Reading a mixed polar and greasy site on an AsnC-family regulator, one swap at a time

This site is awkward because it offers no single kind of chemistry. Short helices bring acidic side chains close to small nonpolar patches, and the loops between them are rich in threonine, which is part polar and part greasy. A binder has to cover the nonpolar patches without stranding charge on them, and still answer the acids and hydroxyls around the edge. The target is a transcriptional regulator of the AsnC family from Halobacteria, and the binder is an antibody Fv. Everything below, structures and outcomes alike, came from a structure prediction model; no assay measured any of it.

Target sequence: MVTAYVLIKANVPAVDQIRDAITELDGVVATNIVAGDVDIITKIDVETPADVREIVTSGVLTITGVENTHTYMAME

Starting design, heavy then light chain: VH: EVQLLESGGGVVQPGGSLRLSCAASGFTSDYYFANWVRQAPGRGLEWVSAIFDGFDSTYYADSVKGRFTISRDNSKNTLYLQMNSLRAEDTAVYYCAKKAGGDDSSSSGNDFDYWGQGTLVTVSS VL: DIVMTQSPLSLPVTPGEPASISCRSSQSKKKKKSFLLYDWYLQKPGQSPQLLIYLASVRASGVPDRFSGSGSGTDFTLKISRVEAEDVGVYYCMQLYQAKLTFGQGTRLEIK

Co-folded model of the target and the binder:
């Protein structure tokens, strides 16, 4: 099992709608709107690092209004 | 100003090859979900291919898989579509489109969804 | 494979009257709740497509509030509360699923 945290920046006001879309992705266990340099942090639990890449690319980065992401793989 | 400009269209015989280019300017983001979408004369929109900038992840419609290859040259900020084994049904206007955040606040349309003007590909026997 | 079916395919409208376009996806997300990766596009005569609605119901920047989107599961609707002459064109719904885009057939809106 692999845990990752994805930091998400949006370039549209519809941050609530983007958060809701991310919450529905397979492997996403938590999604929070945050204050600061990014807009959303999501926690992902999956089997492999390749599953994380798939969620980030085909799931998150394809959502209209997502500007970019940064992914942190959990060490512990 | 954010601009997408397609080029490389033309007339080709069945079985031939063409390479389409989409030059992008005015973007400041490092990440793009870039797409090719085509429209046959008098027909609707059909998605062709996609690539994520900065990842080695490419996607294709079943109708073009194995014949078309999407790629990007980051040093030239240019998206490509290599089209091989062309068929009459590939005749269409080809658009490049990007879903990305730009920081160009003077956009006349949507700041996160950009389309080029299209380039015509005609495959005639 | 996803098929997106639009209705109607041709929509003549008297100016000032409402218009409604429906879209049905062959793929259901009922098991994951009704959240939606659906967009609506307008292609005006002689122009490239432009985004109107994303995330099923969110208006894109600069889109008048007479345009609204709604729906859940497999059924989605675009409404125009009062059609204006500049609204003429072909409307497409699009589903985004696992980096693949599927467009509906298009609905041609005309002023009668």
């Amino acid at each position: 099992m692999v845990t990752a945290y994805v930091l998400i920046k949006a370039n549209v006001p519809a941050v609530d709608q983007i958060r809701d879309a991310i919450t529905e992705l397979d492997g996403v266990v938590a999604t929070n709107i945050v204050a600061g340099d990014v807009d959303i942090i999501t926690k992902i639990d999956v089997e492999t690092p390749a599953d994380v890449r798939e969620i980030v690319t085909s799931g998150v980065l394809t959502i209209t209004g997502v500007e970019n992401t940064h992914t942190y793989m959990a060490m512990e | 100003e954010v601009q997408l400009l397609e080029s490389g269209g033309g007339v080709v015989q069945p079985g031939g090859s063409l390479r389409l280019s989409c030059a992008a300017s005015g973007f400041t983001s490092d990440y793009y979900f870039a797409n090719w979408v085509r429209q046959a004369p008098g027909r609707g929109l059909e998605w062709v291919s996609a690539i994520f900038d900065g990842f080695d992840s490419t996607y294709y419609a079943d109708s073009v898989k194995g014949r078309f290859t999407i790629s990007r040259d980051n040093s030239k900020n240019t998206l490509y579509l290599q089209m091989n084994s062309l068929r009459a049904e590939d005749t269409a206007v080809y658009y490049c489109a990007k879903k990305a955040g730009g920081d160009d606040s003077s956009s006349s349309g949507n700041d996160f969804d950009y389309w080029g003007q299209g380039t015509l590909v005609t495959v005639s026997s | 494979d996803i098929v997106m079916t639009q209705s109607p395919l041709s929509l003549p409208v008297t100016p000032g009257e409402p218009a409604s376009i429906s879209c049905r996806s062959s793929q259901s997300k009922k098991k994951k709740k009704s959240f939606l990766l659906y967009d609506w596009y307008l292609q005006k005569p002689g122009q490239s497509p432009q985004l109107l609605i994303y995330l099923a119901s969110v208006r894109a920047s600069g889109v008048p509030d007479r345009f609204s989107g709604s729906g859940s599961g497999t059924d989605f609707t675009l409404k125009i509360s009062r059609v204006e002459a500049e609204d003429v064109g072909v409307y497409y719904c699009m589903q985004l699923y696992q980096a693949k885009l599927t467009f509906g057939q298009g609905t041609r809106l005309e002023i009668k």

Numbering runs sequentially along each chain as shown. Binder residues carry the prefix H: or L:, and residues without one belong to the target. Each mutant was compared with the working design, meaning the best so far.

The first mutant carried L:A99→H, in CDR-L3. It was predicted to bind worse, so the starting design stayed the working design. The alanine had rested against the target's S58, while the model could not place the histidine with any certainty. A likely reason is size: a ring has to find room where a methyl group sat.

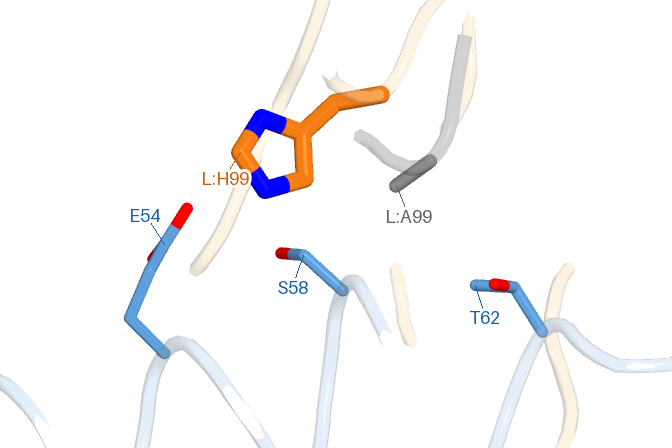
L:A99→H, with the old side chain in gray, the new one in orange and the target's E54, S58 and T62 in blue. The close-ups each come from a single predicted structure, whose polar contacts are dashed; the text counts only contacts that most of the models share.

Next came L:V58→K, in CDR-L2. This mutant was expected to be a weaker binder, and it was set aside. V58 had sat against the target's A14 and Q17, and the lysine had no dependable position there. Putting a charge in place of a nonpolar side chain beside an alanine probably cost more than it offered.

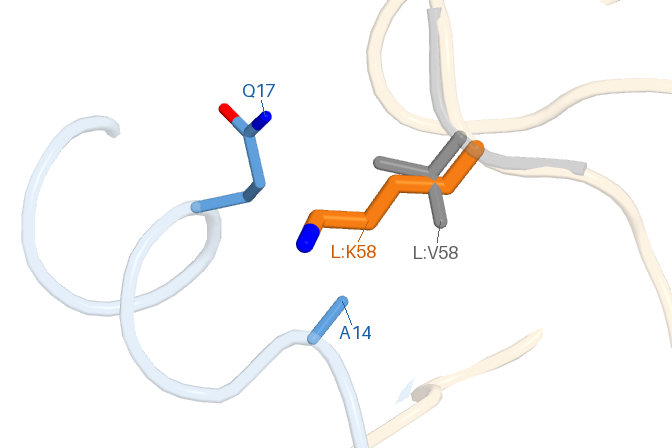
L:V58→K, laid onto the earlier design's pose, with the target's A14 and Q17.

H:F33→Y, in CDR-H1, adds one hydroxyl to an aromatic ring. It was a better predicted binder and became the working design. The ring lay against the target's T62 before and after, and elsewhere H:F112 picked up a contact with N11. The added hydroxyl may simply suit a threonine-rich surface, though the contacts hardly settle it.

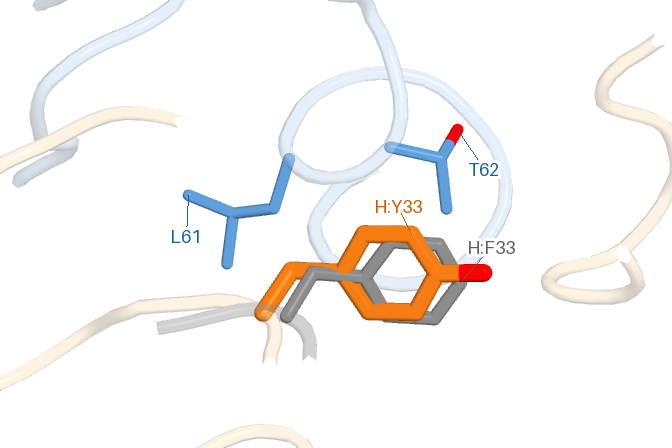
H:F33→Y, with the target's L61 and T62.

The following mutant paired H:Y33→F, which undoes that swap, with L:A99→Y. Its predicted binding was far worse, and the working design kept H:Y33 and L:A99. H:Y33 had been in contact with T62, and L:A99 had only grazed S58 and T62; neither replacement could be placed reliably. The pair can't be split, but a bulky tyrosine at L:99 fits the same worry about size that the histidine raised.

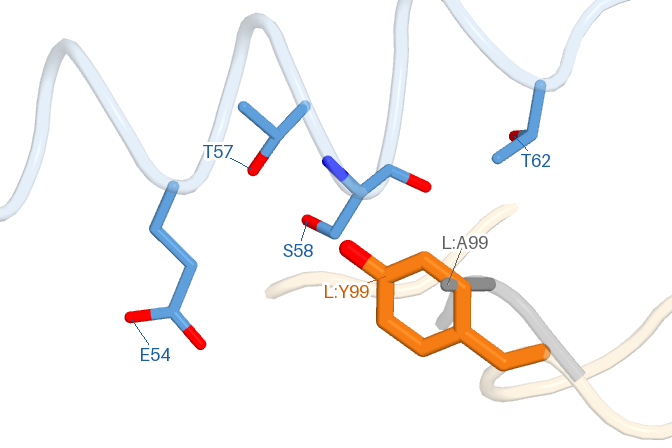
L:A99→Y, with the target's E54, T57, S58 and T62.

Three swaps came together in H:G101→S (CDR-H3) + L:K33→G (CDR-L1) + L:Y54→G (framework, beside CDR-L2). The mutant was expected to hurt binding badly and was dropped. L:K33 had lain against the acidic E24, and L:Y54 against A14 and T64, while H:G101 made only faint contact with V66 and E67. None of the new residues had a trustworthy pose. Two glycines removed a positive charge near an acid and an aromatic ring, which probably mattered, but the trio doesn't show which loss weighed most.

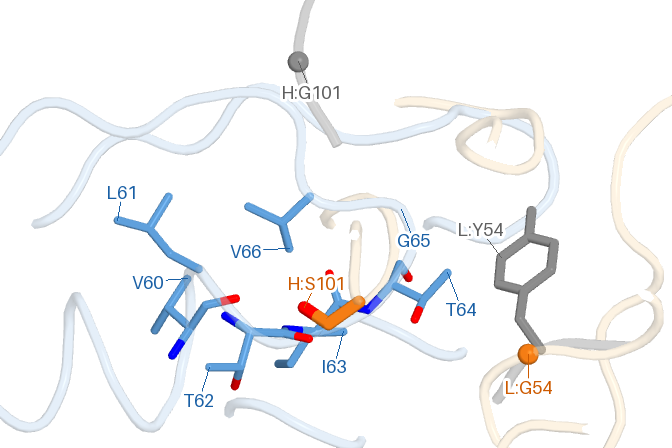
L:Y54→G and H:G101→S, laid onto the earlier design's pose, with the target's V60 through V66.

H:F55→E, in CDR-H2, was a single swap, and it was predicted to bind worse. The working design kept its phenylalanine, which covered the target's R53, T57 and L61. Glutamate might have been hoped to pair with R53, yet the model gave it no settled position. The likely cost was trading a large nonpolar ring for a charge next to L61.

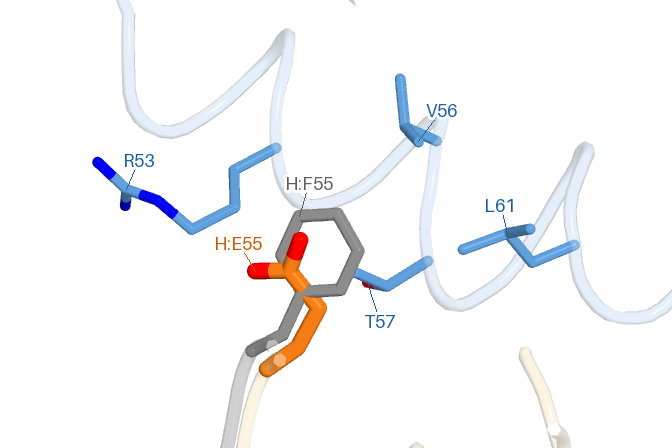
H:F55→E, with the target's R53, V56, T57 and L61.

Another triple followed: H:D56→E (CDR-H2) + H:G101→L (CDR-H3) + L:Y54→F. Its predicted binding was about level with the working design, which was not replaced. H:56 had no steady contact with the target in either form. H:L101 settled against E67, where the glycine had barely reached, and L:F54 kept the tyrosine's contacts with A14 and T64. The retained ring probably explains why losing the hydroxyl at L:54 did no obvious harm, although small opposing effects could be hidden in the trio.

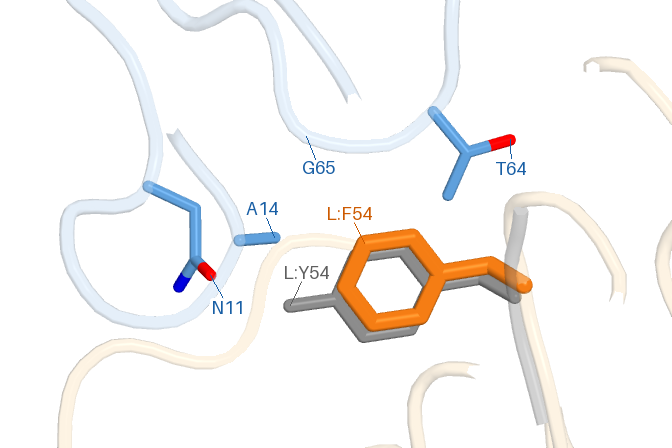
L:Y54→F, with the target's N11, A14, T64 and G65.

With H:Y31→M (CDR-H1) + H:F55→M (CDR-H2), two aromatic rings became methionines. Predicted binding was greatly diminished, and the mutant was rejected. H:Y31 had no steady target contact at this point, whereas H:F55 still covered R53, T57 and L61. Neither methionine was placed with confidence. Methionine is nonpolar too, so the loss may point to a need for the flat ring at H:55, but H:31 changed as well.

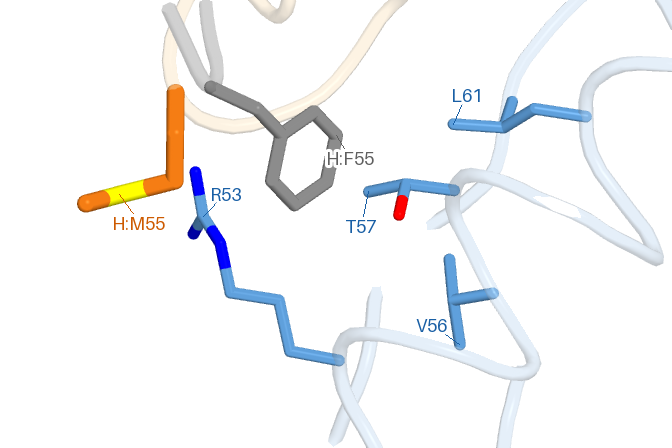
H:F55→M, with the target's R53, V56, T57 and L61.

H:G101→A tested the CDR-H3 position alone, with the smallest possible side chain. It was predicted to bind about as well as the working design, which stayed in place. The alanine gained firmer contact with E67 than the glycine's faint touch on V66 and E67. A methyl group has little to offer an acid, which may be why the extra contact bought nothing.

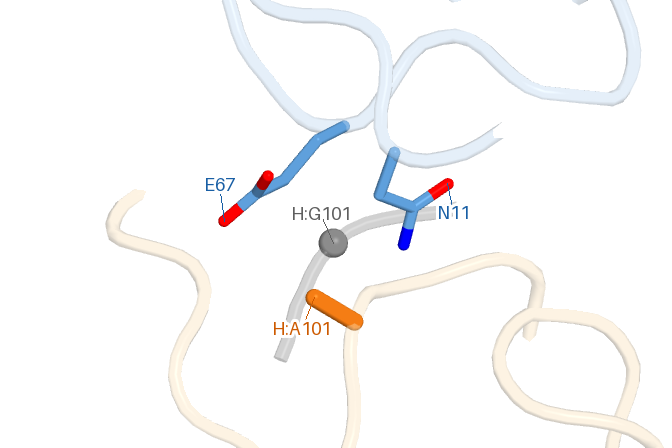
H:G101→A, with the target's N11 and E67.

H:F52→V, in CDR-H2, shrank a ring to a small branched side chain. The mutant was expected to be a stronger binder, and it became the working design. Phenylalanine had touched T57, L61 and T62; valine kept the first two and gave up T62. Nearby, H:F55 lost its contact with L61 and L:F35 gained one with A21. The tally of contacts doesn't explain the gain, though a smaller nonpolar group may sit more comfortably here.

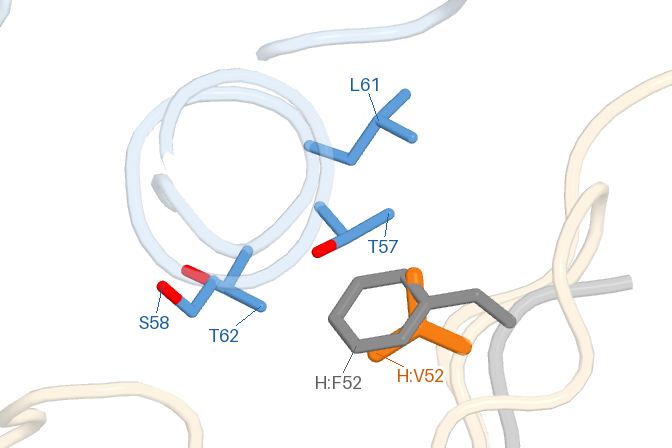
H:F52→V, with the target's T57, S58, L61 and T62.

The same position was then changed again, as H:V52→Q. This was a far poorer predicted binder, and valine stayed. Valine had rested on T57 and L61, and the glutamine could not be positioned dependably. Its polar amide is probably a bad match for the leucine.

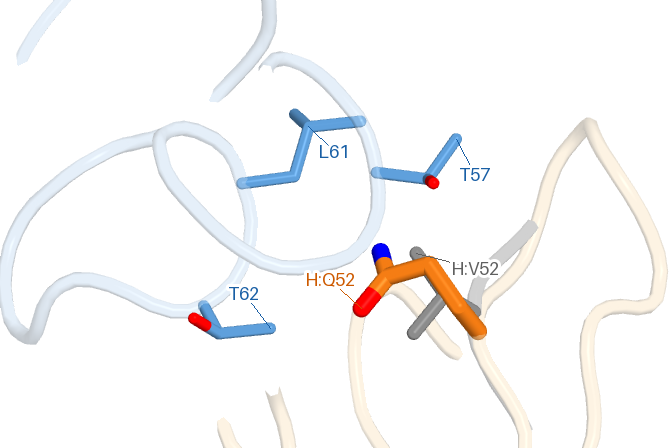
H:V52→Q, with the target's T57, L61 and T62.

A further mutant combined H:Y31→S (CDR-H1) + H:G101→S (CDR-H3) + L:Q98→K (CDR-L3). Together they were predicted to boost binding, and all three were carried forward. H:Y31 had by now been touching L61, and the serine let that go. H:S101 made firmer contact with E67 than glycine had, while L:98 only brushed S58 in both forms. H:K99 gained a hydrogen bond to T64, as L:D39 lost its own to T64 and L:F35 came away from A21 and E24. A small polar serine beside an acid is a plausible help, but no single swap can claim the gain.

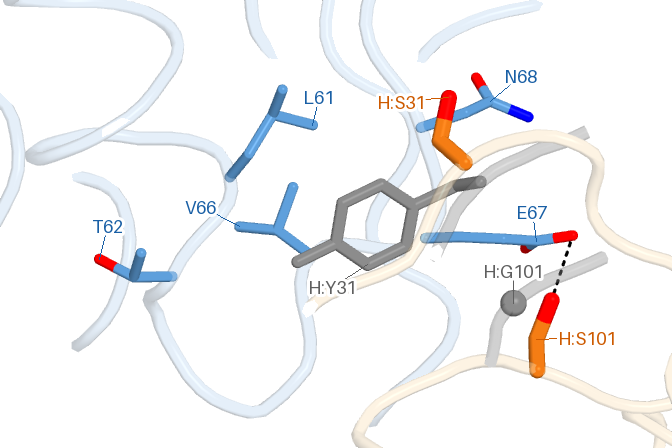
H:Y31→S and H:G101→S, with the target's L61, T62, V66, E67 and N68.

H:S31→F + L:S34→N put a ring back in CDR-H1 and enlarged a polar residue in CDR-L1. The pair was predicted to bind worse, and both serines were kept. H:31 had no steady target contact with either residue, and L:N34 lost the serine's light touch on E24. H:Y32 gained a hydrogen bond to the backbone of E67 and L:D39 one to T64, while H:K99 lost its bond to T64. With gains and losses this mixed, the contacts don't account for the result.

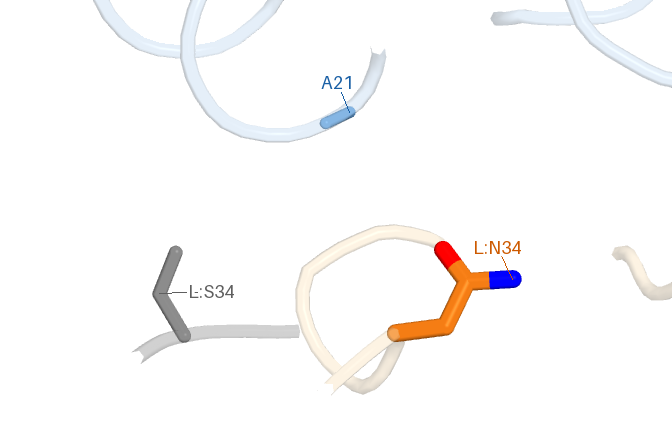
L:S34→N, with the old binder laid onto the new pose and the target's A21.

In H:D111→A (CDR-H3) + L:F35→S (CDR-L1), a charge and an aromatic ring were both removed. This mutant was a better predicted binder and became the working design. Neither position had a steady contact with the target before or after, so the interface offers no direct reason. The benefit may come from within the binder, and the two swaps can't be separated.

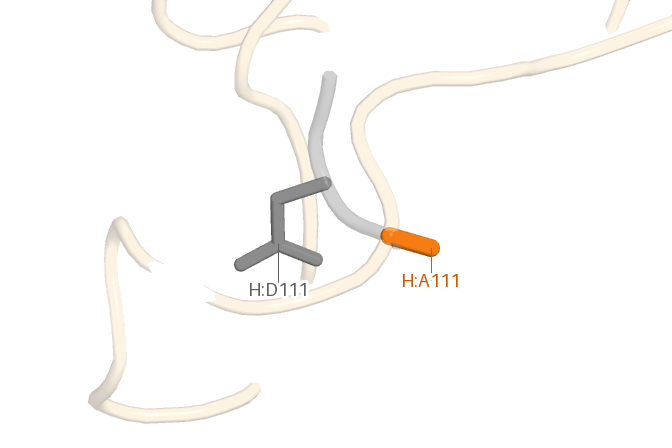
H:D111→A, with no target residue close enough to be drawn.

Three light-chain swaps were then joined: L:K32→S + L:L37→Y, both in CDR-L1, and L:S57→K, in CDR-L2. The mutant was expected to be a much weaker binder, and none of them was kept. L:Y37 held on to the leucine's contacts with A21 and I63, and added L25 and a hydrogen bond to the backbone of A21. L:S32 lost the lysine's light touch on E24, and L:57 still only skimmed Q17. More contacts at L:37 plainly did not bring better predicted binding; the lost positive charge near E24 may have contributed, but the trio leaves that open.

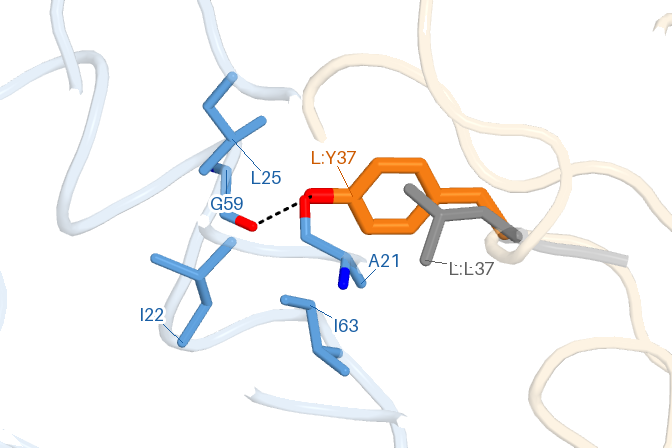
L:L37→Y, with the target's A21, I22, L25, G59 and I63.

That left the design with H:D111→A + L:F35→S as the overall best, predicted to bind far better than the start. It also carries H:Y31→S, H:F33→Y, H:F52→V, H:G101→S and L:Q98→K.

Best design, heavy then light chain: VH: EVQLLESGGGVVQPGGSLRLSCAASGFTSDSYYANWVRQAPGRGLEWVSAIVDGFDSTYYADSVKGRFTISRDNSKNTLYLQMNSLRAEDTAVYYCAKKASGDDSSSSGNAFDYWGQGTLVTVSS VL: DIVMTQSPLSLPVTPGEPASISCRSSQSKKKKKSSLLYDWYLQKPGQSPQLLIYLASVRASGVPDRFSGSGSGTDFTLKISRVEAEDVGVYYCMQLYKAKLTFGQGTRLEIK

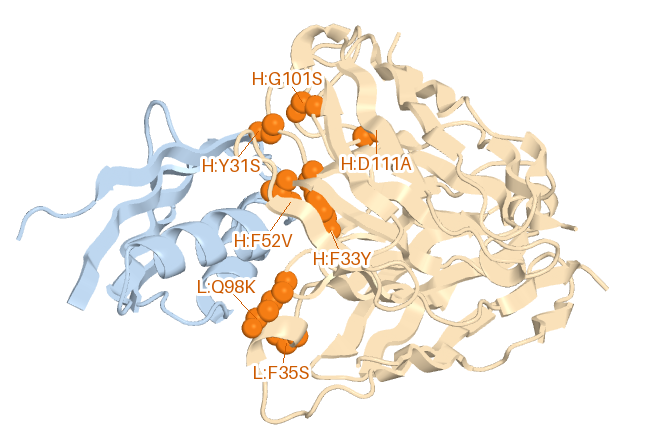
The whole complex, with the target in pale blue, the binder in pale orange and the side chains that differ from the start as orange spheres.

What does this target want from a binder? Around T57, L61 and T62, the predictions favor nonpolar and aromatic cover from the heavy chain: a compact valine at H:52, tyrosine at H:33, and phenylalanine at H:55, which also reaches R53. Glutamine at H:52 and glutamate at H:55 both fared badly alone. Near A14 and Q17, L:V58 should stay nonpolar, since lysine there was predicted to hurt. L:54 seems to want an aromatic ring, with phenylalanine tolerated and glycine seen only in a failed trio. L:A99, against S58, should stay small. Toward the acids, L:K33 beside E24 and H:S101, hydrogen-bonded to E67 in the best model, look sensible, though neither was proven alone. H:K99, bonded to T64, was never varied. A large ring at H:31 or L:35 appears unnecessary, again with the doubt that comes from combined swaps. Above all, avoid charge or bulk where a small nonpolar side chain already fits, and don't take added contacts as a promise of stronger predicted binding.